Client: The target is the sulfur carrier protein ThiS from Methanobrevibacter: MSFTLIFENKKEDRELEGEITILDVLNELDVSIESTVVKNNGEIVEEETIIQDGDELQVIQIVYGG

The starting antibody Fv is: VH: QVQLQESGPGLVKPSETLSLTCTVSGGSISPSRLHWGWIRQPPGKGLEWIGSIDKDGITNYNPSLKSRVTISVDTSKNQFSLKMNSMTAADTAVYYCARPLVLRGPFHPELVSYIFTYWGQGTLVTVSS VL: QSALTQPPSVSGAPGQRVAISCTGSSAVLNDNSLVHWYQQLPRTAPKLLIYGNSLRSSGVPDRFSGSQSGTSASLVITGLQPEDEADYFCQSFDNSVGAVVFGTGTKVTVL

In silico complex, binder last:
């Protein structure tokens, strides 16, 4: 089982071992969850969402200020 | 797909209290970074934010309406509600429930932003004697 | 009352470019602001169009683009289509009072 991760304009396939949430992926990526938008299969979702086989997860870091 | 549906009376008498409920389907109100909000639009006019509530019951209200507004959540029914006291003709509007995602700046929690990702269809509330 | 000002209307012929400005005080629009845009088709609820100044929501064609600099934000529609005839609202957050602020709204008319 696998899912696709899109992060920093890179697309990669990831193995899906057991029950994995989007939050587990965000913690691995070391991003600020509070300033991150996650899209699962194109829909903005909450990070506690469980990733399913074949999902496409996009992690978008919102940049504040300069 | 998450869907939001407003329900409540379409007609309210002046000085009475408006009570609206938003039923959430295709998703849960349970703990999340998603908030639950109300927005209104007088016929032919712009949008006015009323307020929002988070999973823990913490509310944020439009300061101009705060004295008349209560937003509450009932997670067991997957619903959230709006009560607005002392209604007048100026409160005639389409009332929308909505689901904001709330963002905060990294290391700057005071930098807040609301993204209203889903909206209900809206319900017209007329205030008339 | 509204802290975000938009032109009441803009118009263009099919295929043309239109731009909608959104301006406000530094309390609601500054270098730390995120501006979101909503499209409201006649007799429908608003729908998220652009978020985070420039990111398109799901299903939004790339002829819609957003930008923000200083106390101004802009929504640009290129290749204007008849179905783009709608009201458009910008939206930000006023950190000084802790409130969501919507723009005054712009009606786009396709000639």
């Amino acid at each position: 089982m696998s899912f696709t991760l899109i992060f920093e304009n890179k697309k990669e396939d990831r193995e899906l071992e057991g029950e994995i949430t989007i939050l587990d992926v965000l913690n691995e990526l070391d991003v600020s969850i509070e300033s991150t938008v996650v899209k699962n299969n194109g829909e903005i979702v909450e990070e506690e969402t469980i990733i399913q086989d074949g999902d496409e997860l996009q992690v978008i870091q919102i940049v504040y200020g300069g | 797909q998450v869907q939001l549906q407003e329900s409540g009376p379409g007609l309210v008498k002046p000085s009475e209290t408006l009570s609206l409920t938003c039923t959430v389907s295709g998703g849960s109100i349970s703990p999340s970074r998603l908030h639950w909000g109300w927005i209104r639009q007088p016929p032919g006019k712009g949008l006015e934010w009323i307020g929002s509530i988070d999973k823990d019951g913490i509310t944020n209200y439009n300061p101009s309406l705060k004295s008349r507004v209560t937003i509450s959540v009932d997670t067991s029914k997957n619903q959230f509600s709006l009560k607005m006291n002392s209604m007048t003709a100026a409160d005639t509007a389409v009332y929308y429930c909505a689901r904001p995602l709330v963002l905060r700046g990294p290391f700057h929690p005071e930098l807040v932003s609301y993204i209203f990702t889903y909206w209900g269809q809206g319900t017209l509330v007329t205030v008339s004697s | 009352q509204s802290a975000l000002t938009q032109p009441p209307s803009v118009s263009g012929a099919p295929g043309q470019r239109v731009a909608i400005s959104c301006t406000g005080s530094s309390a609601v629009l500054n270098d730390n602001s995120l501006v979101h845009w909503y499209q409201q088709l006649p007799r429908t609820a608003p729908k998220l169009l652009i978020y985070g100044n420039s990111l398109r929501s799901s299903g939004v064609p790339d002829r819609f683009s957003g930008s923000q600099s200083g106390t101004s934000a802009s929504l640009v529609i290129t290749g204007l289509q008849p179905e783009d005839e709608a009201d458009y609202f910008c939206q930000s957050f006023d950190n000084s009072v802790g409130a969501v602020v919507f723009g005054t709204g712009t009606k786009v008319t396709v000639l």

Consultant: All structures and binding effects here come from computed models of the complex, not from measurements.

Client: Numbering each chain sequentially, what do VH P31G, VH V102E and VL L55Y do?

Consultant: Predicted affinity increases, making this variant the current lead. In CDR-L2, VL Leu55 only grazes target Ile60 and Ile62, whereas tyrosine rests against both and hydrogen-bonds to the Gln61 backbone. Its ring and hydroxyl plausibly suit that greasy strand edge. Both VH positions stay peripheral, though no edit is isolated.

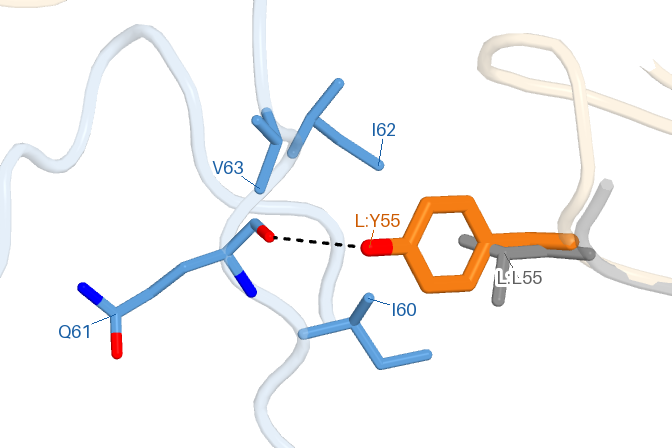
VL L55Y beside target Ile60, Gln61 and Ile62, with the old side chain gray, the new orange and target residues blue. Each close-up shows one of several predicted models, with close polar atoms joined by dashes; only those that persist from model to model count as bonds in the text.

Client: What about VH R33Q, G105I and S113Q?

Consultant: This is a far poorer predicted binder. VH Arg33, in CDR-H1, forms a salt bridge with target Glu47 and hydrogen-bonds to the Ile33 and Thr36 backbones. Neutral glutamine keeps only the Ile33 bond, a loss that probably outweighs VH Ile105's new contact with target Tyr64.

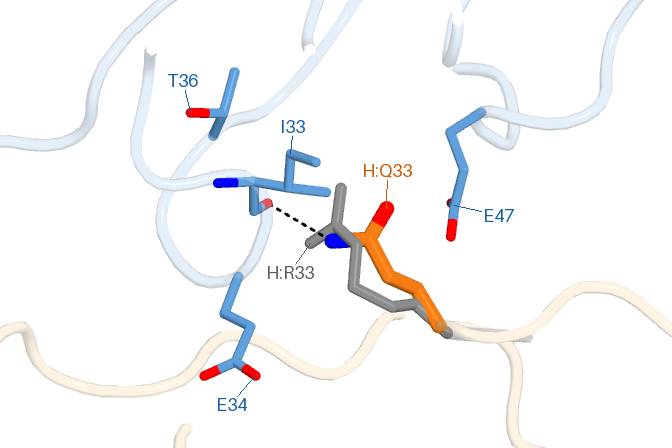
VH R33Q with target Ile33, Thr36 and Glu47.

Client: And VH R99K with VL D31N and G52V?

Consultant: They are predicted to diminish binding. In CDR-H3, VH Lys99 trades arginine's bond to the target Ile44 backbone for a salt bridge with Glu46. VL Asn31 keeps the backbone pairing with target Gly65. VL Val52 reaches target Ile62, but neighbouring VL Tyr51 loses Ile62 and Val37, perhaps through crowding.

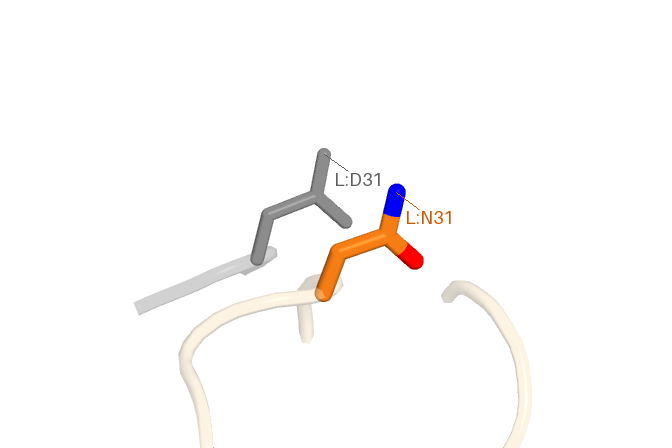
VL D31N, with no target residue close enough to draw.

Client: How do VH R33L, L103F and T117N fare?

Consultant: The combination is predicted to be very harmful. The model finds no reliable placement, so the new contacts are unknown. Leucine cannot supply VH Arg33's polar bonds, but the other edits also alter contacts, with target Ser35, Val37 and Ile44.

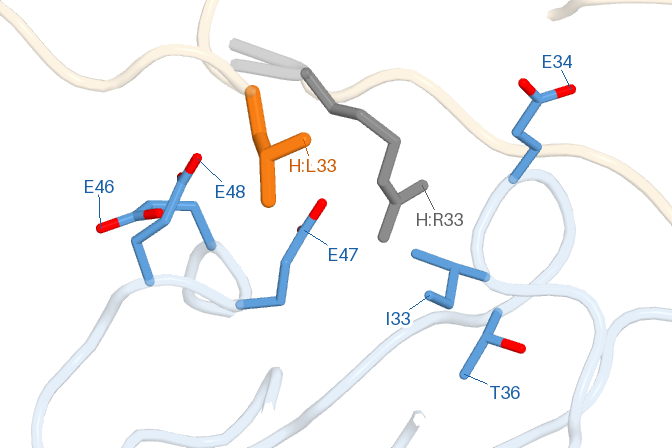
VH R33L, laid onto the current lead's pose, near target Ile33, Thr36 and Glu47.

Client: What happens with VH R33K plus VL L34I and Y51L?

Consultant: Predicted affinity decreases. VH Lys33 preserves arginine's bonds, and VL Ile34 still meets target Ile62 and Tyr64. The likelier cost is at framework position VL 51: tyrosine spans target Val37, Lys39, Ile44 and Ile62 and hydrogen-bonds to Lys39, while leucine retains only Val37.

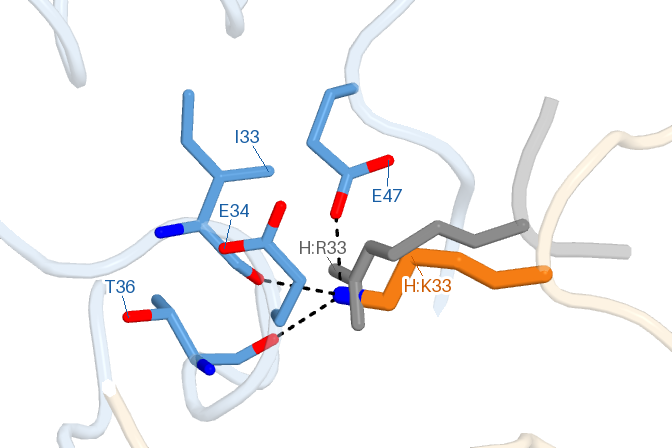
VH R33K with target Ile33, Thr36 and Glu47.

Client: Suppose we make VH S32R, R99S and Y118F?

Consultant: That gives a poorer predicted binder. VH Arg32 gives up serine's hydrogen bonds to target Glu48, though its backbone bonds to Glu46. VH Ser99 seems too short to reach target Ile44, and VH Phe118 lacks the hydroxyl that engaged target Glu43.

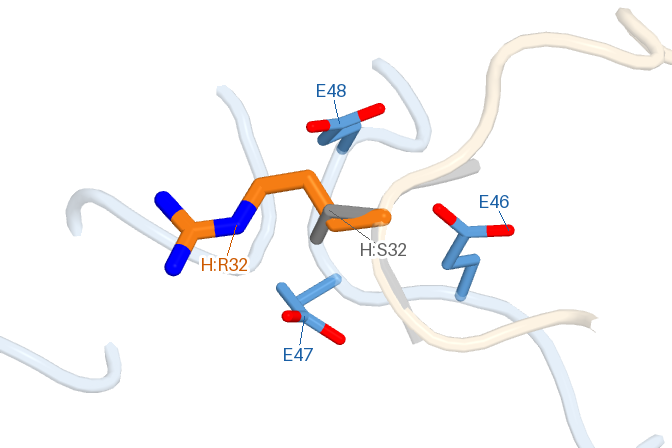
VH S32R beside target Glu46, Glu47 and Glu48.

Client: How about VH E102A with VL Y55L and R56H?

Consultant: These are predicted to be harmful. VH 102 remains marginal, and VL His56 keeps the backbone bond to target Lys39. Restoring VL Leu55 loosens contact with target Ile60 and Ile62 and removes the Gln61 bond, supporting a role for tyrosine, though bonds elsewhere also go.

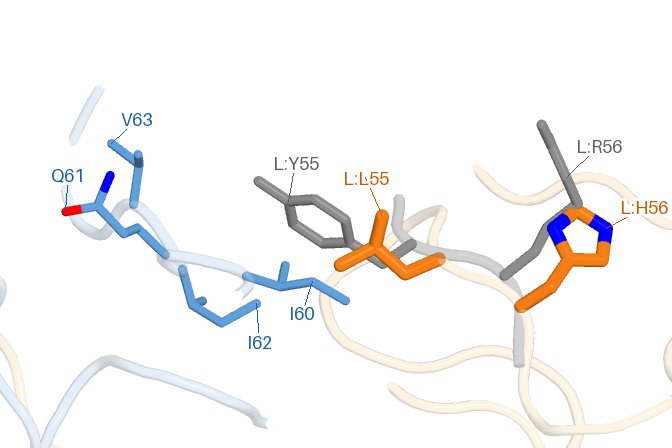
VL Y55L and R56H, with target Ile60, Gln61 and Ile62.

Client: And VH G31A with VL L34F and Y51D?

Consultant: Predicted affinity decreases sharply. VH Ala31 gains contact with target Glu46, but VL Phe34, in CDR-L1, loses target Tyr64. VL Asp51 forms a salt bridge with target Lys39 while abandoning Val37, Ile44 and Ile62. Charge pairing appears a poor substitute for covering that hydrophobic surface.

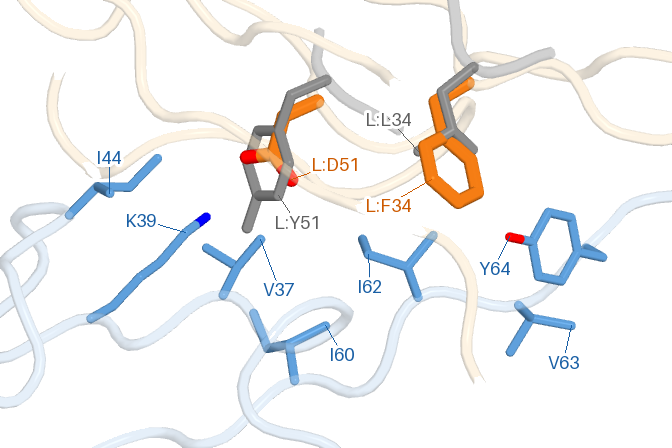
VL Y51D and L34F, with target Val37, Lys39, Ile62 and Tyr64.

Client: What do VH L34F, P100L and F116I bring?

Consultant: They are predicted to boost binding, and this variant becomes the current lead. VH Phe34 extends leucine's contact with target Glu46 to Val45. Nearby, VH Ser30 and Gly31 gain hydrogen bonds to Glu46, and VH Leu101 settles against target Val37. VH 100 and 116 make no lasting target contact, but could contribute by reshaping CDR-H3.

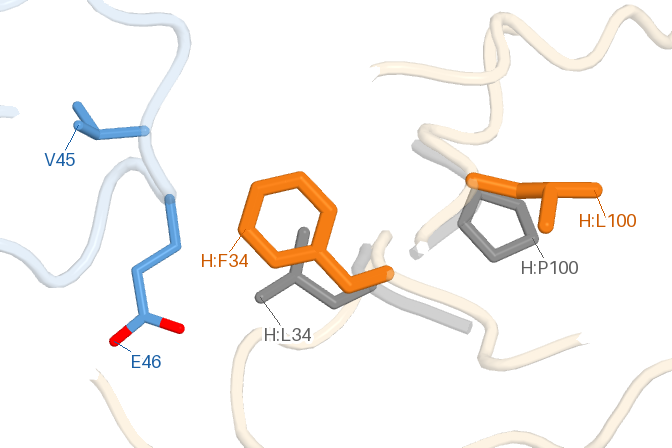
VH L34F and P100L, with target Val45 and Glu46.

Client: What follows from VH F34W and L103I with VL L34V?

Consultant: The result is a poorer predicted binder. VH Trp34 adds target Ile44 and a bond to Glu46, yet VH 30 to 32 lose bonds to Glu46 and Glu48; the bigger ring may displace them. VH Ile103 leaves target Val37 for Ile62 and Tyr64, while VL Val34 keeps its partners.

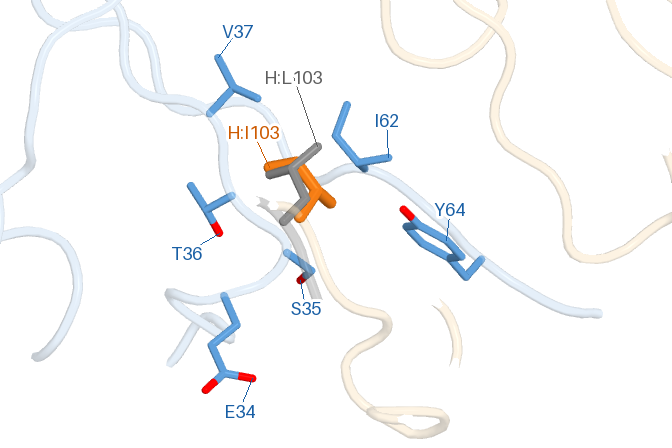
VH L103I among target Ser35, Val37, Ile62 and Tyr64.

Client: And VH L103V, G105P and P106A?

Consultant: Together they are predicted to be harmless, without displacing the current lead. The shorter VH Val103 keeps target Ser35 but loses Val37. VH Pro105 picks up the target Tyr64 contact that position 106 surrenders, so one proline may stand in for the other.

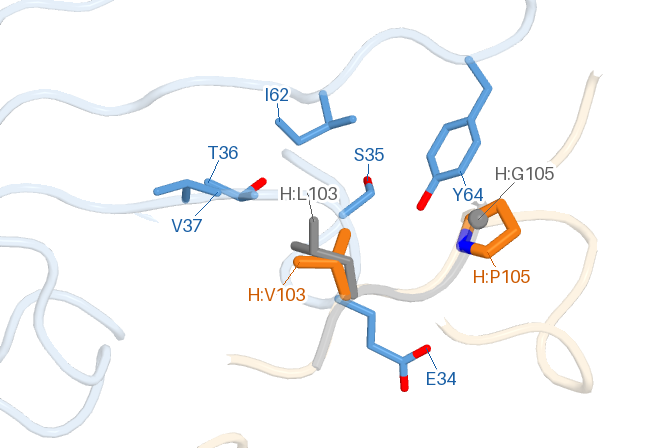
VH L103V and G105P near target Ser35, Val37 and Tyr64.

Client: What about VH R104Y with VL D31E and S57E?

Consultant: These edits are predicted to diminish binding. VH Tyr104 retains the backbone pairing with target Glu34, and VL Glu57 gains a salt bridge to target Lys39. However, VL Glu31 loses the pairing with target Gly65, and CDR-H1 sheds bonds to Glu46 and Glu48, which may matter more.

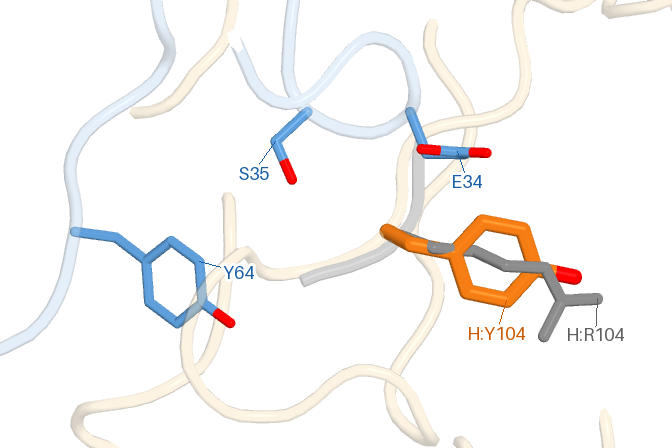
VH R104Y with target Glu34, Ser35 and Tyr64.

Client: How do VH R99I and E102R do with VL Y51I?

Consultant: Predicted affinity decreases. VH Arg102 forms a salt bridge with target Glu34, but VH Ile99 cannot donate arginine's hydrogen bond to target Ile44. VL Ile51 merely skims the surface tyrosine covered and loses the Lys39 bond. The added salt bridge apparently cannot compensate.

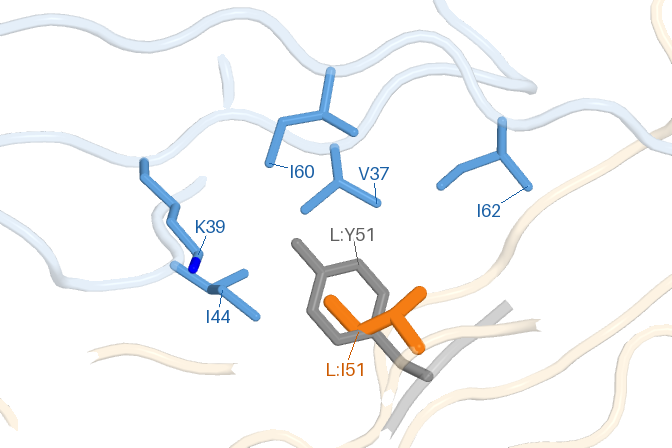
VL Y51I facing target Val37, Lys39 and Ile62.

Client: And VH F34M and I115V with VL S58W?

Consultant: This set is predicted to be harmful. VH Met34 keeps target Glu46 but loses Val45, and VH Val115 drops a faint contact with target Val37. VL Trp58 leans against target Gly42 where serine hydrogen-bonded to its backbone. Any of these could contribute.

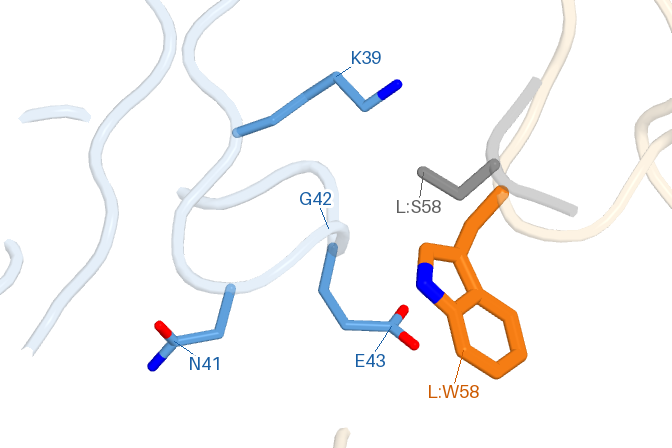
VL S58W near target Lys39, Gly42 and Glu43.

Client: What about VH F34L and P106L with VL Y55L?

Consultant: That is a poorer predicted binder. VH Leu106 replaces proline's contact with target Tyr64 with a backbone hydrogen bond. The two reversions lose target Val45 and the Gln61 bond and loosen Ile60 and Ile62, again suggesting that both aromatic rings are useful.

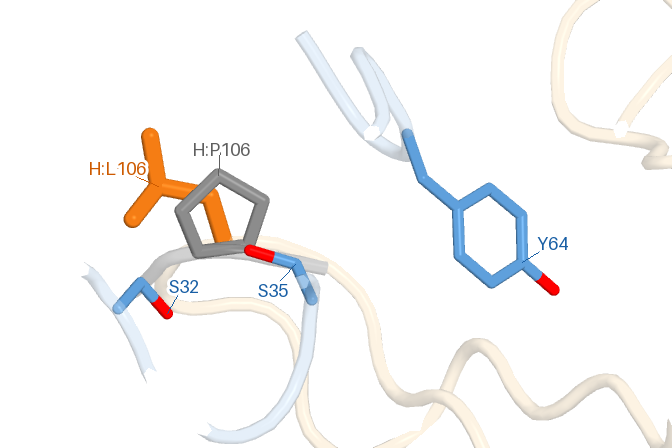
VH P106L near target Ser32, Ser35 and Tyr64.

Client: And VH L101R, R104T and Y118L?

Consultant: They are predicted to diminish binding greatly. VH Arg101 leaves target Val37 for Ile33, Thr36 and Glu47, seemingly competing with VH Arg33, which loses its Ile33 bond. VH Thr104 keeps only the backbone pairing with target Glu34, and VH Leu118 loses target Glu43.

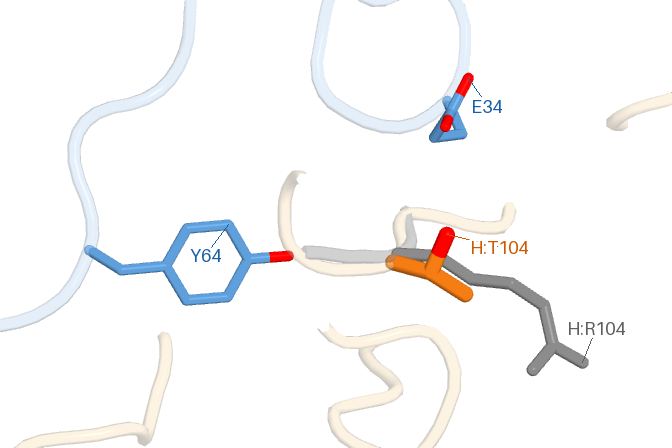
VH R104T with target Glu34 and Tyr64.

Client: Which design comes out best, and what does this target want?

Consultant: The current lead, carrying VH P31G, L34F, P100L, V102E and F116I with VL L55Y, is a far better predicted binder than the start: VH: QVQLQESGPGLVKPSETLSLTCTVSGGSISGSRFHWGWIRQPPGKGLEWIGSIDKDGITNYNPSLKSRVTISVDTSKNQFSLKMNSMTAADTAVYYCARLLELRGPFHPELVSYIITYWGQGTLVTVSS VL: QSALTQPPSVSGAPGQRVAISCTGSSAVLNDNSLVHWYQQLPRTAPKLLIYGNSYRSSGVPDRFSGSQSGTSASLVITGLQPEDEADYFCQSFDNSVGAVVFGTGTKVTVL

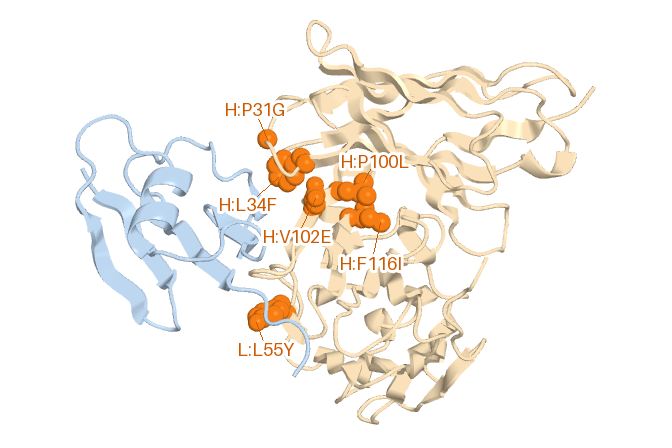
The final complex, with the target pale blue, the binder pale orange and changed side chains as orange spheres.

Consultant: Because edits come in groups, individual preferences remain inferences. At the target's acidic loop, the predictions favor a positive hydrogen-bond donor at VH 33 for Glu47 and the Ile33 and Thr36 backbones. They also favor small residues at VH 30 to 32 bonding to Glu46 and Glu48, and phenylalanine at VH 34 over Val45. VH Arg99 and Tyr118 supply hydrogen bonds to target Ile44 and Glu43.

On the hydrophobic face, they favor tyrosines at VL 51 and 55, covering target Val37, Ile60 and Ile62 while bonding to Lys39 and Gln61. Aliphatic side chains suit VH 101, VH 103 and VL 34, while VH 104 and VL 31 pair through their backbones with target Glu34 and Gly65.

The predictions argue against neutralizing VH 33, shrinking either VL tyrosine, crowding in another arginine at VH 101, or gaining salt bridges at the expense of existing packing and backbone bonds.